The starting design is a nanobody modelled against an archaeal AsnC/Lrp transcription regulator ligand-binding domain protein, where it sits across a helix, a strand and the adjoining loop.

Target: MVIGVTMVNVAPGKEKDVYLAVKGKKGVREVYHVFGEFDFVVIIETSSLSELNKLVDEIRGIEGVTKTQTVIGAEI

Starting nanobody, numbered sequentially: QVQLVESGGGLVQAGGSLRLSCAASRRPFIPLIQAWFRQAPGKEREFVAKIDLLDGTTTYGDSVKGRFTISRDKGKNTVYLQMDSLKPEDTAVYYCAASDDLGDNETEEDYDYWGQGTQVTVSS

This is the structural model for those sequences.
Amino acid sequence: MVIGVTMVNVAPGKEKDVYLAVKGKKGVREVYHVFGEFDFVVIIETSSLSELNKLVDEIRGIEGVTKTQTVIGAEI
Amino acid sequence: QVQLVESGGGLVQAGGSLRLSCAASRRPFIPLIQAWFRQAPGKEREFVAKIDLLDGTTTYGDSVKGRFTISRDKGKNTVYLQMDSLKPEDTAVYYCAASDDLGDNETEEDYDYWGQGTQVTVSS
Repeated sequence: MVIGVTMVNVAPGKEKDVYLAVKGKKGVREVYHVFGEFDFVVIIETSSLSELNKLVDEIRGIEGVTKTQTVIGAEI
Repeated sequence: QVQLVESGGGLVQAGGSLRLSCAASRRPFIPLIQAWFRQAPGKEREFVAKIDLLDGTTTYGDSVKGRFTISRDKGKNTVYLQMDSLKPEDTAVYYCAASDDLGDNETEEDYDYWGQGTQVTVSS
């Protein structure tokens, strides 16, 4: 199992659409709405790094996503 | 862990205004929905207003529509209830509530977190 944390920024007015789109993707464990530089923190769990990279690419491609940053294998 | 703290309650004459605040304490995360409920003595807890914190959409109970305004300061992680044209019937303990789920969110069973309440008394 591979764990990733993806921080996501969204264009103004797209927060709900992006939230729902990310929440519905396979491999997404949690989506947190956060205060600070990013709008969402997404906890990702996939069976392989290849699947994790595909999921991150899918999230990046959602209309309204303006920035993503992913940290892999983080355990807090 | 997560605490909601209400403030701004008090005594006001009919026709007056009050502004309630609800601050999230020791919480880095933002809920999806925040709401106000109220409970007068001997009555059930009544939905007052909610705000969707993702898109800003607001919903009001029929008894307060047009007089109360729910709003949010994104910079302060605080939700407000502006209460104008207050009536003695608005006298109640006002509770802040929050949910991590999107939905109808107009009943107390839909909310995961609750504040301790703040008393609002409207004298005639």

In CDR1, F29 packs on target Y32 and V34, while I30 lies against target H33, V34 and F35 and shares a backbone hydrogen bond with H33. Binder L32 and L102 (CDR3) rest on the target's helical Y19. In CDR2, L54 contacts target K16, Y19, H33 and F40, and D52 and D55 form salt bridges with K16.

Structures are computed, and each edit's effect is inferred from a model's assessment of the interface, not from measurement. Every mutant is built on and compared with the best design so far, called the reference. All edits are in the binder.

The first mutant carries I30→Y, L54→N and D55→E, and predicted affinity falls sharply. No reliable pose emerges. Asparagine is polar where leucine met three target rings, and tyrosine adds bulk beside target V34, but neither can be blamed separately.

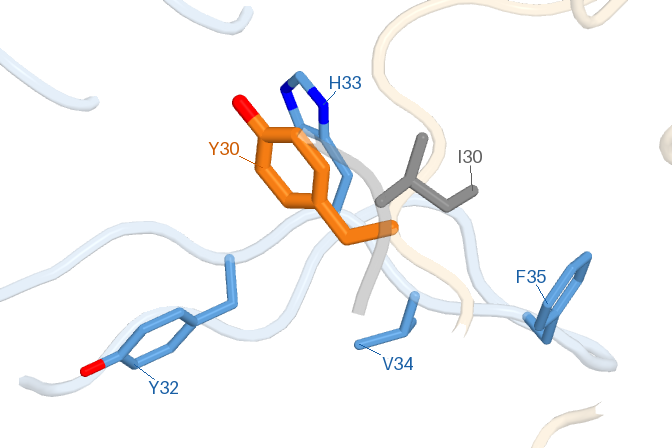
I30→Y with target Y32, H33, V34 and F35, showing the old side chain in gray, the new in orange and target residues in blue. Throughout, dashed lines are the polar contacts of just the one model drawn; the text goes by what most predictions agree on, which may be fewer bonds.

With I30→F, D52→S and L102→R, the mutant is predicted to bind far worse. Its placement is uncertain. Serine removes a charge that paired with target K16, and arginine brings a positive one to the neighbouring Y19, plausibly a poor combination near a lysine.

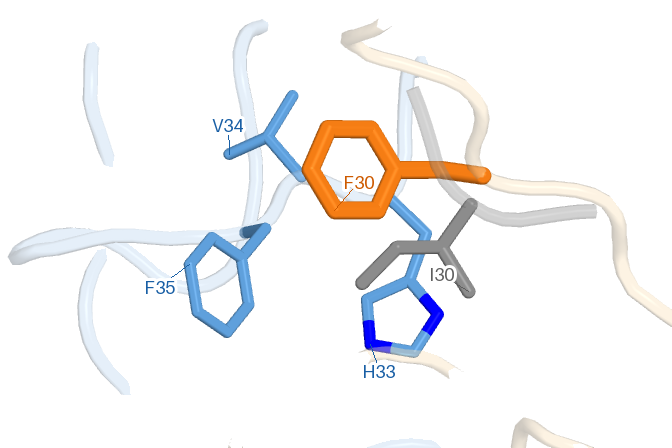
I30→F, overlaid on the reference pose, with target H33, V34 and F35.

Combining I30→T, P31→Y and L32→H greatly decreases predicted affinity. The model cannot settle on a complex. Two aliphatic contacts, to target H33–F35 and Y19, become more polar, and a large ring replaces a proline that only grazed H33.

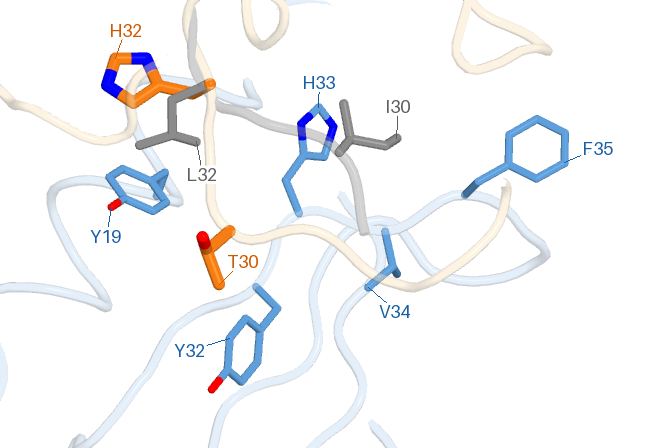
I30→T and L32→H, overlaid on the reference pose, with target Y19 and Y32–F35.

The mutant with I30→Y, L32→H and L54→S is far inferior by the score. It has no dependable pose, perhaps because three hydrophobic contacts change at once. Serine in particular offers little to fill leucine's place among target Y19, H33 and F40.

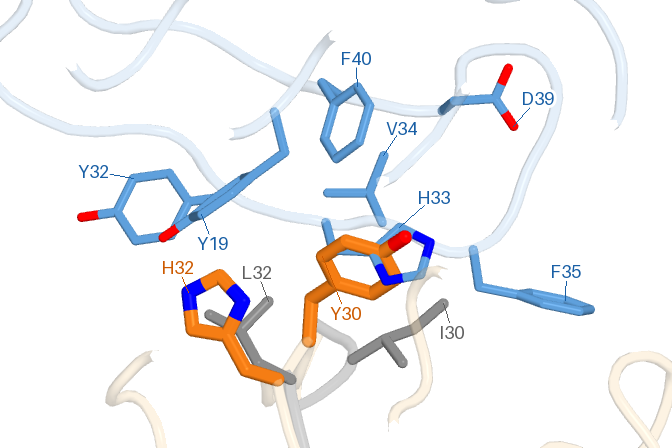
I30→Y and L32→H, overlaid on the reference pose, with target Y19, Y32–F35, D39 and F40.

On introducing I30→M, P31→G and L32→N, predicted affinity rises, and this mutant becomes the reference. M30 still packs on target H33–F35, but the backbone hydrogen bond to H33 moves to G31, which unlike proline has an amide hydrogen to donate. N32 both packs on and hydrogen-bonds to target Y19, while binder F29 leaves Y32 and V34. The gain may reflect a better-seated CDR1, though no edit is isolated.

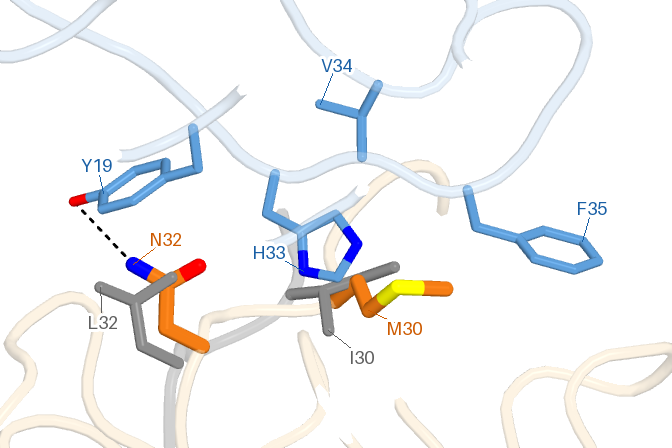
I30→M and L32→N with target Y19, H33, V34 and F35.

M30→L with L54→T lowers predicted affinity steeply. No convincing complex forms. Leucine has less reach than methionine across target H33–F35, and threonine is shorter and more polar than the leucine that met Y19 and F40.

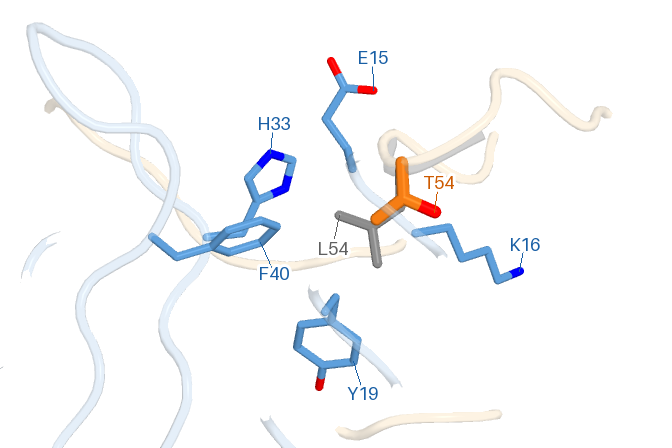
L54→T, overlaid on the reference pose, with target E15, K16, Y19, H33 and F40.

For F29→Q, G31→S and D55→E, predicted binding is much worse. The pose is unresolved. F29 only brushed target F35, and glutamate keeps the charge facing K16, so one suspect is serine, which may disturb the backbone bonding to H33.

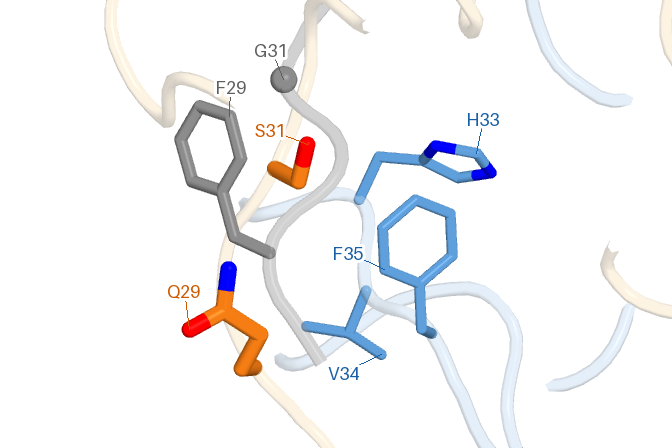
G31→S and F29→Q with target H33, V34 and F35.

P28→I and T57→S together increase predicted affinity, and both are carried forward. Like the proline, I28 packs on target V34 and bonds through its backbone to F35. Position 57 in CDR2 has no lasting target contact before or after, so the contacts leave the gain unexplained.

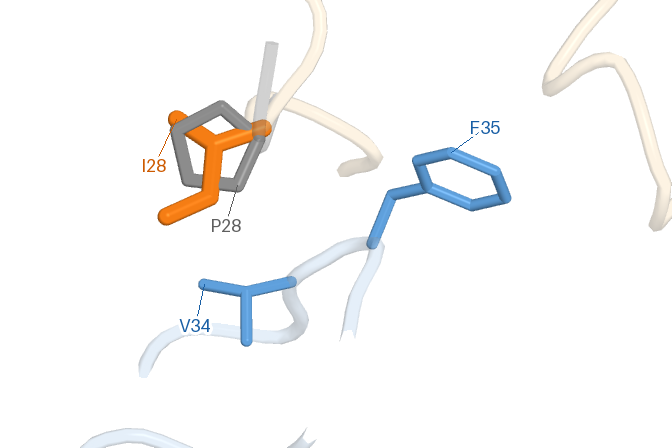
P28→I with target V34 and F35.

A mutant bearing I28→L, L54→S and L102→M shows a large fall in predicted affinity. It cannot be placed reliably. The residues that met target V34 and, from CDR3, Y19 stay hydrophobic, making the loss of leucine's bulk at 54 the likeliest cause.

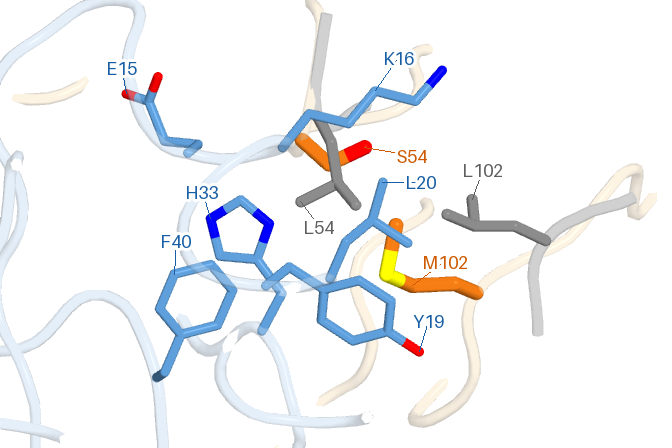
L54→S and L102→M with target E15, K16, Y19, L20, H33 and F40.

With I28→L, L53→S and D100→V, the design is predicted to bind much worse. Its position is again uncertain. L53 scarcely reached target H33, and D100 in CDR3 made a hydrogen bond to Y19 involving backbone. These contacts do not clearly account for the drop.

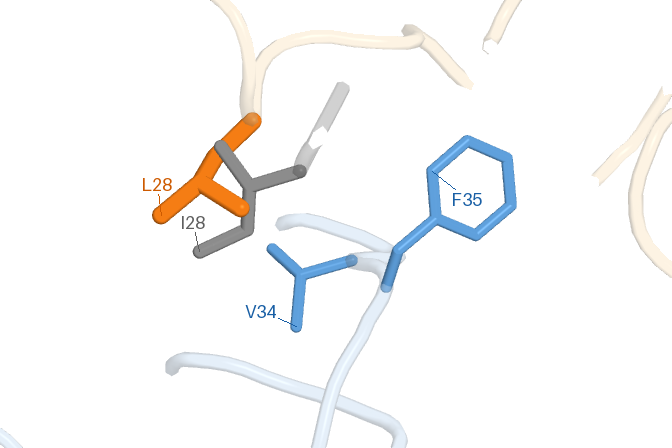
I28→L with target V34 and F35.

The combination I28→W, N105→L and T107→R is superior by the score and becomes the reference. W28 keeps the backbone bond to target F35 but gives up packing on V34, and binder L54 now also reaches target E15. Neither CDR3 position touches the target consistently, before or after, so the benefit may be indirect.

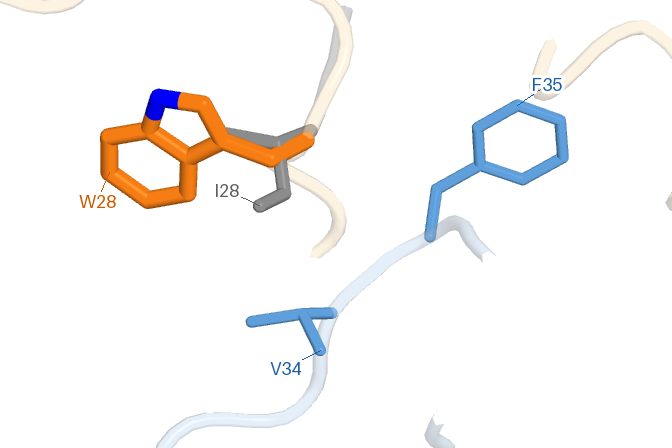
I28→W with target V34 and F35.

After L53→N and D55→Q, predicted affinity decreases sharply. No trustworthy pose remains. Neutral glutamine cannot reproduce the salt bridge to target K16. L53, though marginal against H33, might help shape CDR2.

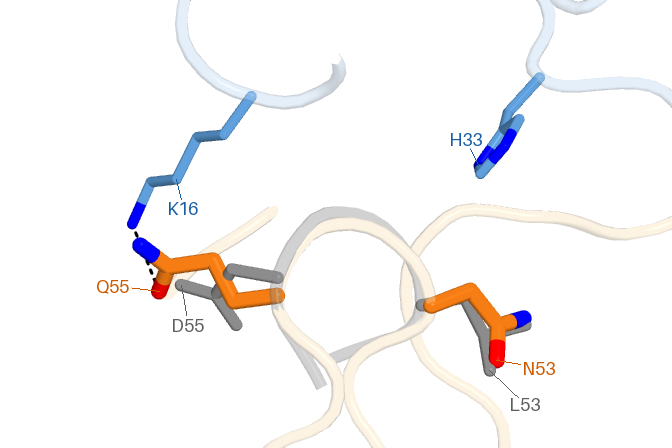
D55→Q and L53→N with target K16 and H33.

N32→T, D52→Y and L102→Y yield a mutant predicted to bind worse. T32 packs on target Y19 without the hydrogen bond, Y52 loses contact with the target, and framework K74 loses a salt bridge to target E15. Y102 stays on Y19 and adds packing and a hydrogen bond to K16. Binder W28 regains V34, and M30 and D100 gain hydrogen bonds to H33 and Y19, but these additions apparently do not repay the lost charge pairs and N32 bond.

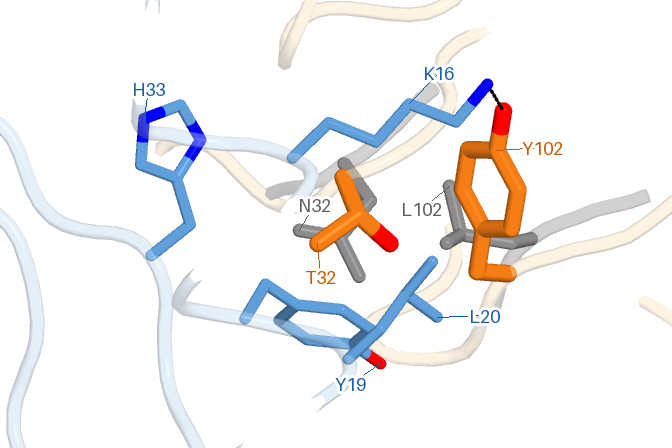
L102→Y and N32→T with target K16, Y19, L20 and H33.

R27→K with L54→I makes predicted affinity fall a long way. The complex is poorly defined, although both edits are conservative. Lysine lacks the flat guanidinium that may suit arginine to packing on target F35, and isoleucine branches nearer the backbone than leucine, possibly fitting the Y19, H33 and F40 site poorly.

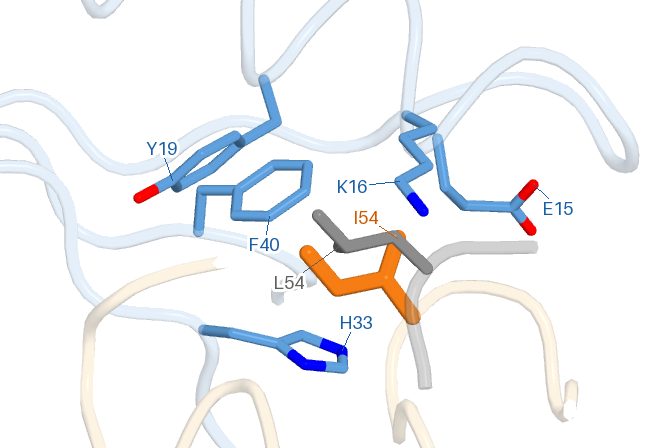
L54→I with target E15, K16, Y19, H33 and F40.

The mutant combining M30→Y, G31→D and N32→M is far inferior by the score. The model finds no firm placement. A rigid ring replaces the flexible chain on target H33–F35, a charge enters where the backbone meets H33, and the side-chain amide beside Y19 disappears.

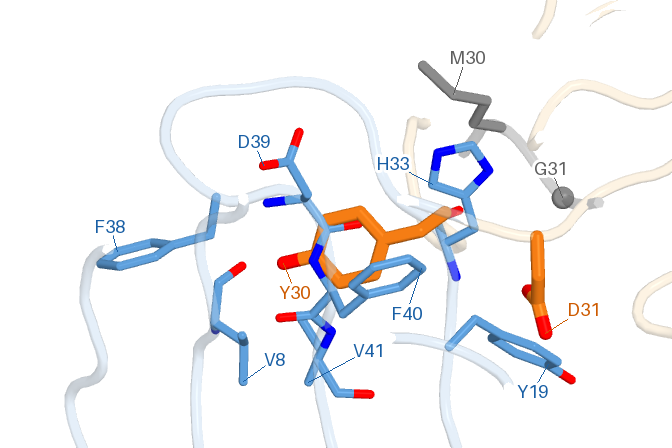
G31→D and M30→Y, overlaid on the reference pose, with target V8, Y19, H33 and F38–V41.

With G31→R, L54→V and D55→N, predicted affinity drops heavily. No pose is credible. Arginine may crowd the approach to target H33, valine shortens the reach toward F40, and asparagine removes a charge partner of K16.

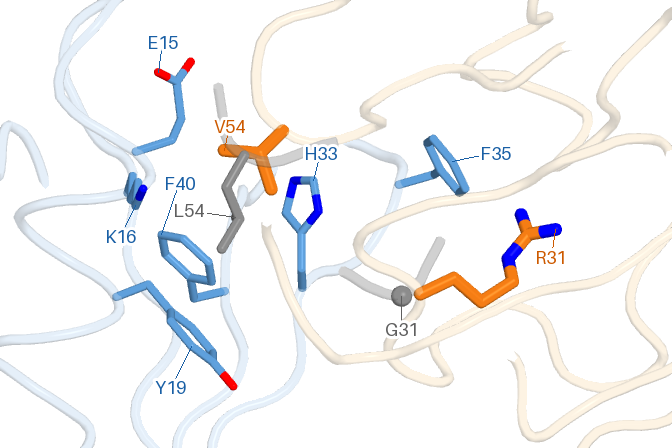
L54→V and G31→R with target E15, K16, Y19, H33, F35 and F40.

R27→Y, D55→E and L102→F give a large decrease in predicted affinity. E55 preserves the packing and salt bridge with target K16, and F102 extends from Y19 to K16 and L20, but Y27 only skims F35, where arginine packed. That loss may contribute, and the wider CDR3 contact evidently does not compensate.

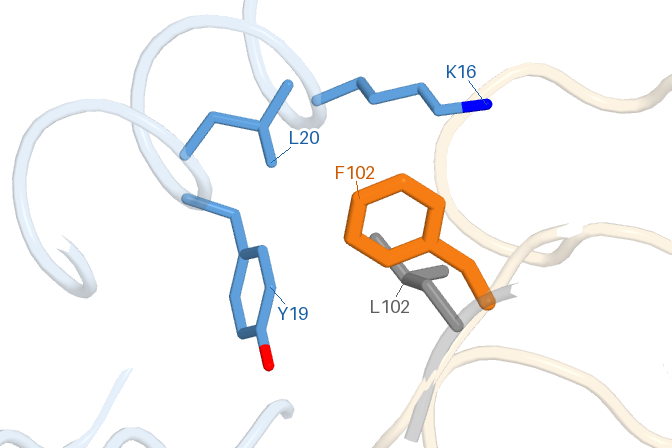
L102→F with target K16, Y19 and L20.

The best design overall carries P28→W, I30→M, P31→G, L32→N, T57→S, N105→L and T107→R. It has a confidently modelled interface and is predicted to bind far better than the start.

Final sequence: QVQLVESGGGLVQAGGSLRLSCAASRRWFMGNIQAWFRQAPGKEREFVAKIDLLDGSTTYGDSVKGRFTISRDKGKNTVYLQMDSLKPEDTAVYYCAASDDLGDLEREEDYDYWGQGTQVTVSS

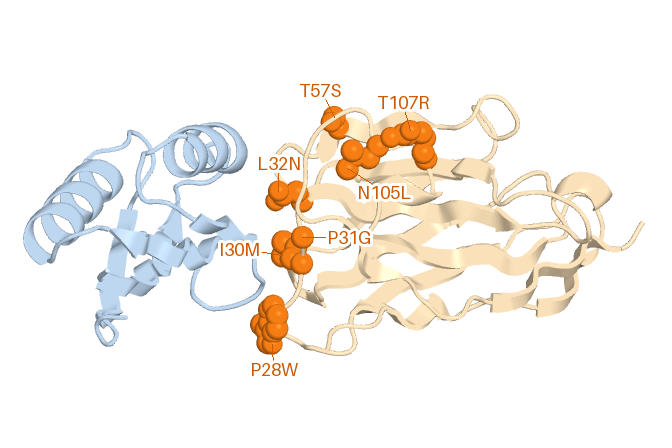
The final complex, with the target pale blue, the binder pale orange and side chains differing from the start as orange spheres.

The predictions favor a CDR1 that follows the target's strand and loop, with backbone hydrogen bonds from position 31 to H33 and from 28 to F35. Glycine suits 31, flexible methionine at 30 covers target H33–F35, and R27 packs on F35, as does framework N77. Target Y19 is best served by a small amide at 32 and leucine at 102, while D100 rests on target Y32. In CDR2, the favored arrangement is leucine at 54, set among target E15, K16, Y19, H33 and F40, with aspartates at 52 and 55 pairing with K16. Framework K74 pairs with target E15.

The predictions argue against replacing L54, even conservatively, adding a side chain to G31, placing an aromatic ring at 30, substituting R27 or L53, or neutralizing either CDR2 aspartate. Because every mutant combines edits, these preferences are inferred from recurring patterns and are not established for any single position.